Binding this site on 4-oxalocrotonate tautomerase posed a problem of mixed chemistry: nonpolar side chains lay among charged groups and exposed loop backbone, and covering them meant displacing water from all three. A nanobody was varied against this surface, and every structure and binding effect described here was computed rather than measured.

Target sequence: MPATRIDTRRGWIGERRLAVIEAVQRALQQGLKIPDDDRCISLAEHDADAMIVPRGKGPAYSVIEIKLFSGRSTEAKRRLYAAMTDELSALGVPKHDIKIILVEIDPVNWGLRGLPASDIDLGFKIDV

Starting nanobody: ELQLVESGGGLVQAGGSLTVSCAASGDISSAFIMGWSRQAPGKERELVAEIKPGGKTNYADTVKGRFTISRDNAKNTLYLQMNSLKPEDTAMYYCAALDIIDDEPNIHWGQGTQVTVSG

A model of the two together, with the target as the first chain:
């Protein structure tokens, strides 16, 4: 169940906002093996005076911050990074313009239905 | 769709040991919780052991100290090592995987493997 924020500079996406979101979703599915209906992605486009593009980066510079439960393997993370760069490259974002940050969250720090996710266990049963 | 198939059940004498296994068709590292439940004839299904995120394990009081749950992500397999078995451990043992989609927990169950403890 990842929650993802995409931060990028305004101007390069144009009318392709949903295509960018869908590309990030496909990368999450390939890397983390989440189902297609597990979707939590937001896109923020920043004016030129509200986001610095680092030296050596282009106008499509993007920071993708992915909050996820801790415990994913190094292999899953490698798969995710590769898939993200491949999917966004197909939209014209150079690999060197893509920064990916994972924020691993312990279940106690993840609120679900007003309760910590750490309260969930396999004793969670079908109601009778 | 994650599919779970248990194996390794059978007949064992009281005081003996047995390992049951659960092979997954999907990547078991994608599950939020993996675990084992059991159901004896005429009784409700009960949680036996689980592995939570970060590798935290929980055990039912009735098996604590005797059973060990483990996961091998490279083999895509969950294990339950059962030691010092008692006749009251006789049950159908089910593998379970729980994922969370849109804040909704979903449990996937295997078909079960029978463990019978005689004596």
């Amino acid at each position: 169940m990842p929650a993802t924020r995409i931060d990028t500079r305004r101007g390069w996406i144009g009318e392709r906002r949903l295509a960018v979101i869908e590309a990030v979703q496909r990368a999450l599915q390939q890397g983390l093996k989440i189902p297609d209906d597990d979707r939590c992605i937001s896109l923020a486009e920043h004016d030129a005076d509200a986001m610095i593009v680092p030296r050596g980066k282009g106008p499509a510079y993007s920071v993708i911050e992915i909050k996820l439960f801790s415990g994913r393997s190094t292999e899953a993370k490698r798969r995710l990074y590769a898939a993200m760069t491949d999917e966004l490259s197909a939209l014209g974002v150079p690999k060197h313009d893509i920064k990916i940050i994972l924020v691993e969250i312990d279940p106690v720090n993840w609120g679900l239905r007003g309760l910590p996710a750490s309260d969930i266990d396999l004793g969670f049963k079908i109601d009778v | 769709e994650l599919q779970l198939v248990e194996s390794g059940g059978g007949l064992v004498q009281a005081g003996g040991s047995l390992t049951v296994s659960c092979a997954a068709s999907g990547d078991i590292s994608s599950a939020f919780i993996m675990g084992w439940s059991r159901q004896a004839p005429g009784k409700e299904r009960e949680l036996v052991a689980e592995i939570k995120p970060g590798g935290k394990t929980n055990y039912a009081d009735t098996v604590k100290g005797r059973f060990t749950i483990s996961r091998d992500n490279a083999k895509n397999t969950l294990y339950l090592q059962m030691n010092s078995l008692k006749p009251e451990d006789t049950a159908m043992y089910y593998c379970a995987a729980l994922d969370i989609i849109d804040d909704e927990p979903n449990i996937h169950w295997g078909q079960g493997t029978q463990v019978t403890v005689s004596g």

Residues are numbered sequentially along each chain, not by an antibody scheme. The starting design served as the first lead.

With K52R, the predicted association with the target seemed to hold, and the lead was unchanged. In CDR2, the binder's second recognition loop, arginine kept lysine's hydrogen bonds to the backbone of target Ser118 and Ile120, although packing against target Asp121 was lost.

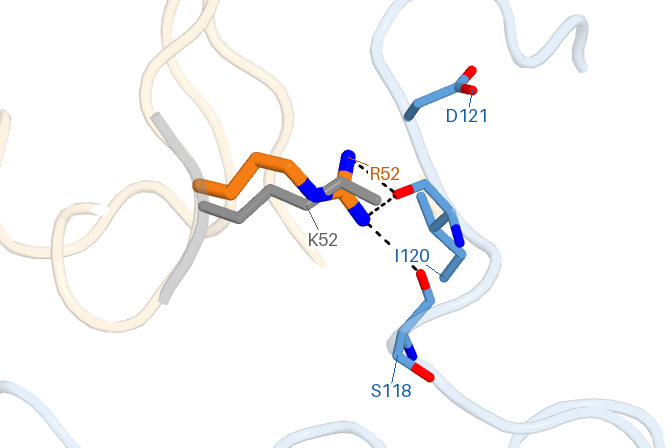
K52R beside target Ser118, Ile120 and Asp121, with the old side chain gray, the new one orange and target residues blue. In every panel, a dashed line is a polar contact in that particular model; only those that persist from model to model count as bonds in the text.

Introducing D102S+E104L was predicted to lower binding sharply. In CDR3, Asp102 had lain near the like charge of target Asp38, while Glu104 had formed a salt bridge with target Arg113. Losing that bridge may have mattered, but the variant could not be placed reliably enough to tell.

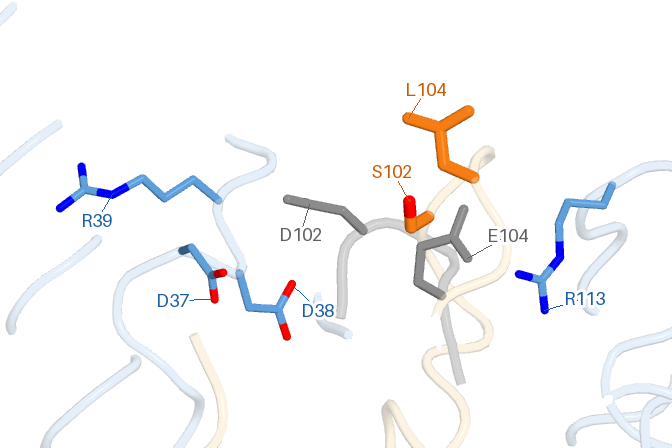
D102S+E104L with target Asp37, Asp38, Arg39 and Arg113.

When M34V+P53L was introduced, the computed verdict was improvement, and this became the current lead. Binder Pro53 had rested against target Pro107, whereas Leu53 reached target Arg72. Position 34 in CDR1 only grazed target Leu122 before and after. The leucine was the more visible change, but the trial did not separate the two.

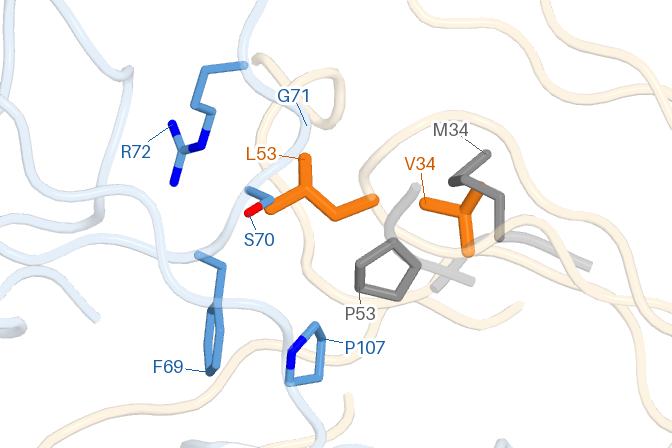
M34V+P53L with target Phe69 to Arg72 and Pro107.

For N58K+D99R+D102N, the prediction was better binding, and all three were carried forward. Lys58 in CDR2 gained a salt bridge to target Asp121, while Arg99 in CDR3 remained at the edge of target Pro35. Binder Asn102 removed a negative charge near target Asp38 and hydrogen-bonded to the backbone of target Asp37 and Arg39. The set plausibly suited these acidic patches better.

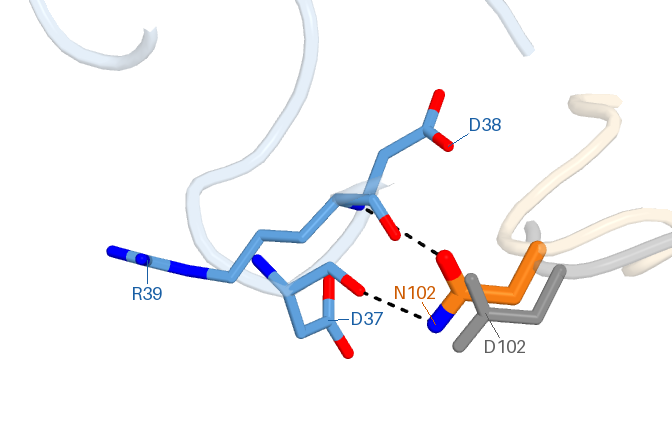
D102N beside target Asp37, Asp38 and Arg39.

Modelled affinity after L53Q+N102M was reduced. Binder Gln53 lost leucine's packing against target Gly71, and binder Met102, lacking an amide, could not keep asparagine's hydrogen bonds. Either loss could have been responsible.

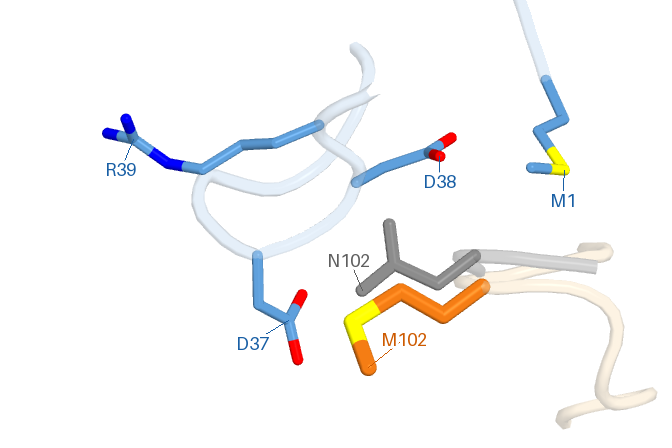
N102M with target Met1 and Asp37 to Arg39.

When the binder underwent V34S+E50N+K58Y, its complex was expected to form far less readily. Tyr58 gave up the salt bridge to target Asp121, and the shorter Asn50 in CDR2 lost glutamate's hydrogen bond to the target Leu122 backbone. Binder Ser34 stayed peripheral, but nearby Phe32 left target Phe69, Pro107 and Ala117, suggesting a wider disturbance.

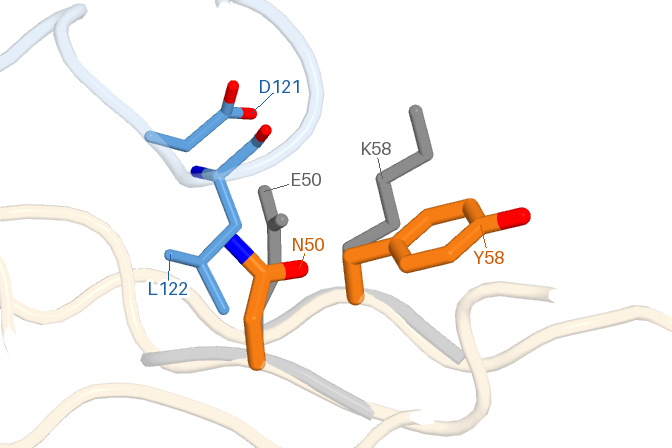
E50N+K58Y near target Asp121 and Leu122, with the old binder laid onto the new pose.

With A31Y, the predicted association seemed to improve, and the tyrosine joined the current lead. Neither side chain at this CDR1 position made a lasting target contact, so direct contacts did not explain the gain. Elsewhere, binder Arg99 and Ile100 gained packing against target Pro35 and Met1, respectively, while some CDR1 contacts lapsed.

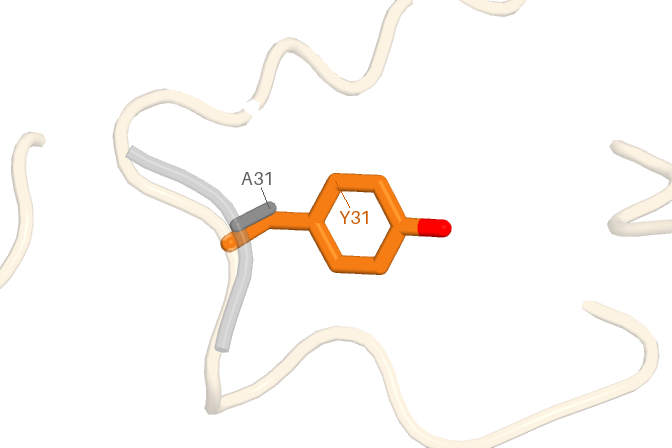
A31Y, with no target residue close enough to be drawn.

Introducing L53N was predicted to lower binding. Asparagine exchanged leucine's packing against target Gly71 and Arg72 for a hydrogen bond to the target Ser70 backbone. This single substitution suggested that leucine's fit was worth more than the new bond, perhaps because an amide must shed water to make one.

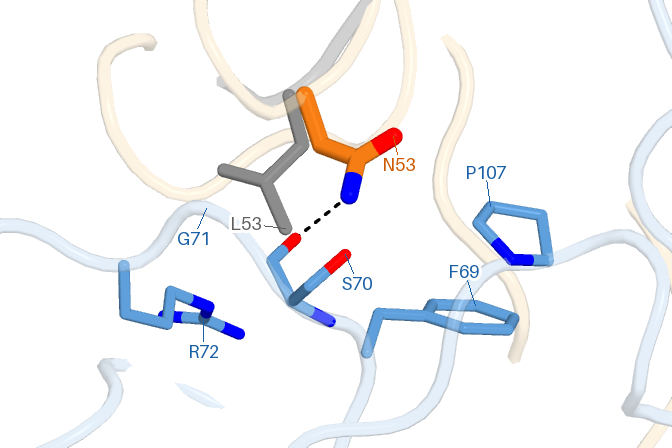
L53N with target Phe69 to Arg72 and Pro107.

When K52R+G54D was introduced, the computed verdict was improvement, and both were kept. Binder Arg52 lay against target Pro107, giving up lysine's hydrogen bonds to the target backbone. Binder Asp54 approached the like charge of target Asp106, normally a cost, yet binder Lys56 gained a salt bridge to that same aspartate. Since K52R alone had been neutral in an earlier background, the benefit may have come from CDR2 settling differently as a whole.

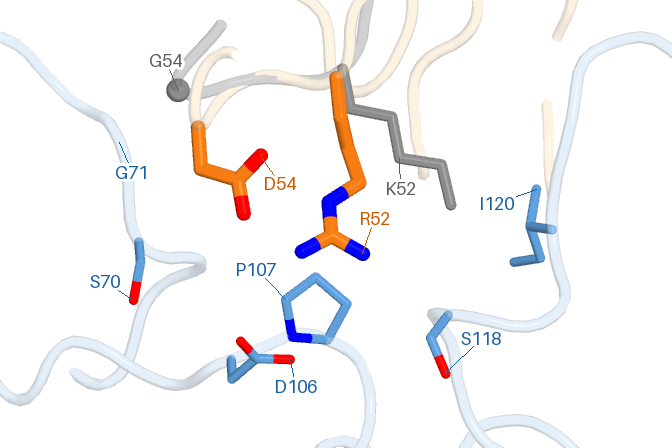
K52R+G54D with target Gly71, Asp106, Pro107, Ser118 and Ile120.

For I33A+L53W+N102A, the prediction was much worse binding. Ala33 in CDR1 lost isoleucine's packing across target Ile120, Asp121 and Leu122. The bulky binder Trp53 met target Pro107 instead of Gly71 and Arg72, and binder Ala102 replaced the amide's hydrogen bonds with a main-chain bond to target Asp38. With separate patches altered together, the cost could not be apportioned.

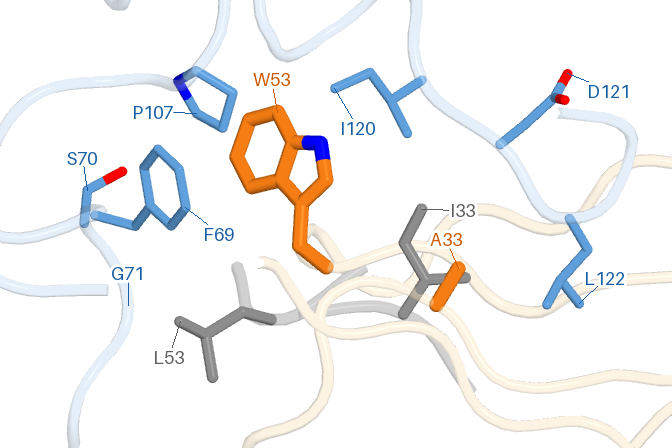
I33A+L53W with target Phe69 to Gly71, Pro107 and Ile120 to Leu122.

Modelled affinity after L53T+L98R was greatly reduced. Binder Thr53 still met target Gly71 but lost Arg72. In CDR3, Arg98 traded leucine's packing against target Ile120 and Leu122 for a salt bridge and hydrogen bond to target Asp121. The binder shifted, and its Phe32 and Ile33 both left target Ile120. The new charge pair apparently could not repay the lost nonpolar contact.

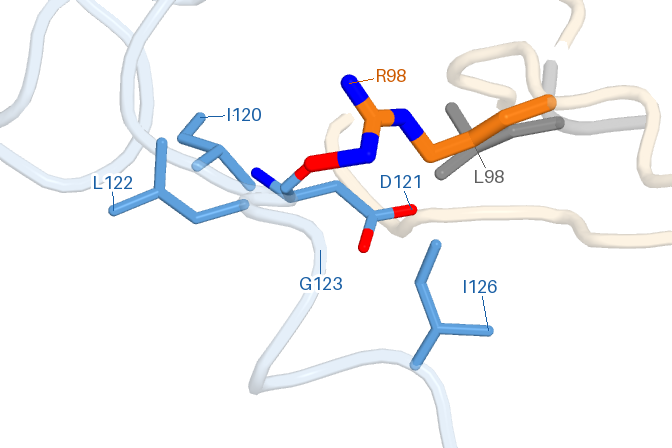
L98R beside target Ile120 to Gly123 and Ile126.

When the binder underwent I33A+R99Y+I107V, its complex was expected to form less readily. Ala33 again let go of target Ile120 to Leu122, Tyr99 only brushed target Pro35 where arginine had packed, and binder position 107 remained marginal. The bridge from binder Lys56 to target Asp106 also disappeared.

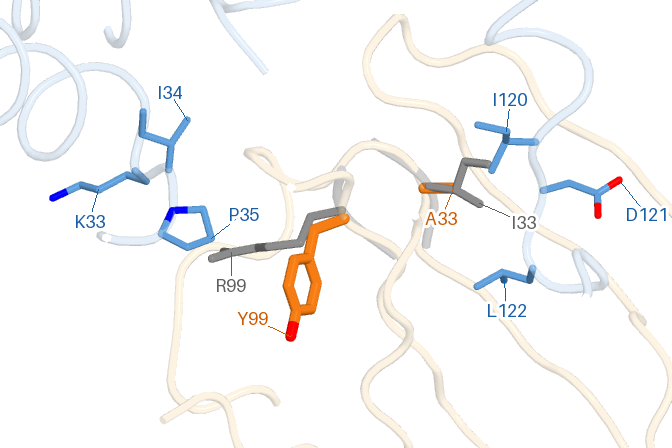
I33A+R99Y with target Lys33 to Pro35 and Ile120 to Leu122.

With L53Q+D54S+N102K, the predicted association seemed to deteriorate. Binder Gln53 kept contact with target Arg72 and bonded to the target Phe69 backbone. Ser54 removed the binder's like charge near target Asp106, but the Lys56 bridge vanished too. Binder Lys102 lost asparagine's hydrogen bonds and scarcely reached target Asp37, suggesting that opposite charge was no replacement for good geometry.

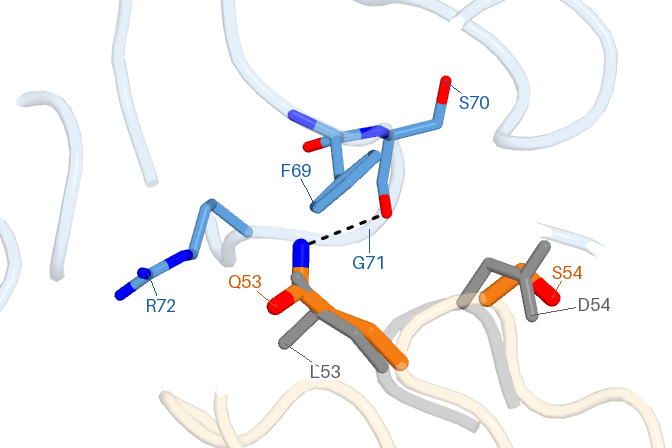
L53Q+D54S beside target Phe69 to Arg72.

Introducing L98F+R99N+I107P was predicted to lower binding severely. Binder Phe98 retained target Leu122 but lost Ile120, and binder Asn99 drew back from target Pro35. The new proline made no lasting contact and may have strained the base of CDR3. Contacts from CDR2 to target Asp106 and Pro107 were also lost.

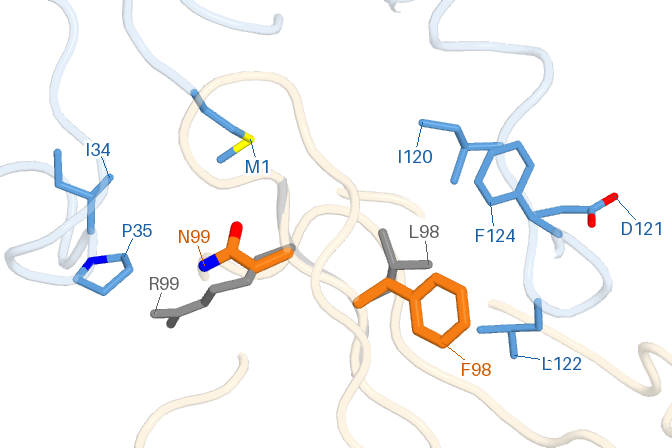
L98F+R99N with target Pro35, Ile120, Leu122 and Phe124.

When F32W+I101L was introduced, the computed verdict was impairment. Binder Trp32 kept target Phe69 and Pro107 but lost Ile120, while Leu101 in CDR3 kept target Asp37 and Asp38 but lost Pro35. Both substitutions preserved hydrophobic character, so shape probably mattered at one or both positions.

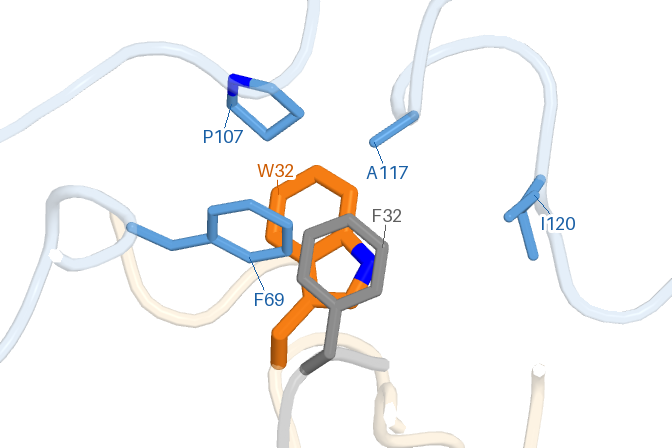
F32W among target Phe69, Pro107, Ala117 and Ile120.

The best design was therefore the lead established by K52R+G54D. It carried A31Y+M34V+K52R+P53L+G54D+N58K+D99R+D102N and was predicted to bind far better than the start, with a confidently modelled interface.

Final nanobody: ELQLVESGGGLVQAGGSLTVSCAASGDISSYFIVGWSRQAPGKERELVAEIRLDGKTKYADTVKGRFTISRDNAKNTLYLQMNSLKPEDTAMYYCAALRIINDEPNIHWGQGTQVTVSG

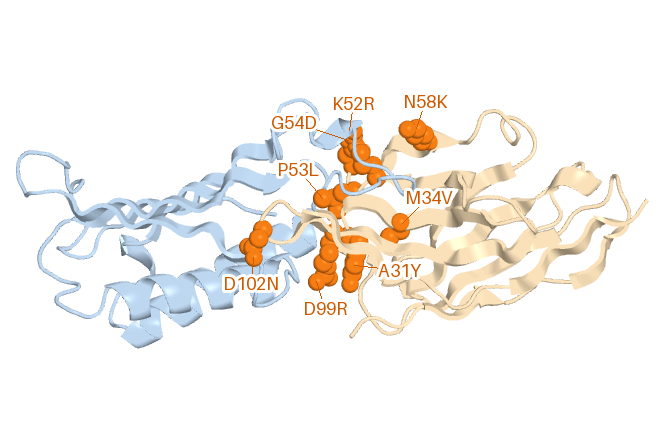
The final complex, with the target pale blue, the binder pale orange and side chains that differ from the start as orange spheres.

The predictions favored a closely fitted nonpolar center: binder Phe32, Ile33, Leu98 and Ile100 over target Phe69, Ile120 and Leu122, flanked by binder Leu53 against target Gly71 and Arg72 and binder Ile101 against target Pro35. Around it, they favored side chains able to hydrogen-bond to the target backbone, as binder Glu50 and Asn102 did, and salt bridges from binder Lys56, Lys58 and Glu104 to target Asp106, Asp121 and Arg113, respectively. Binder Tyr31 helped without lasting contact. Although most of the evidence came from combined substitutions, the predictions argued against shrinking, enlarging or charging the central side chains, making position 53 polar, or giving up the amide at position 102.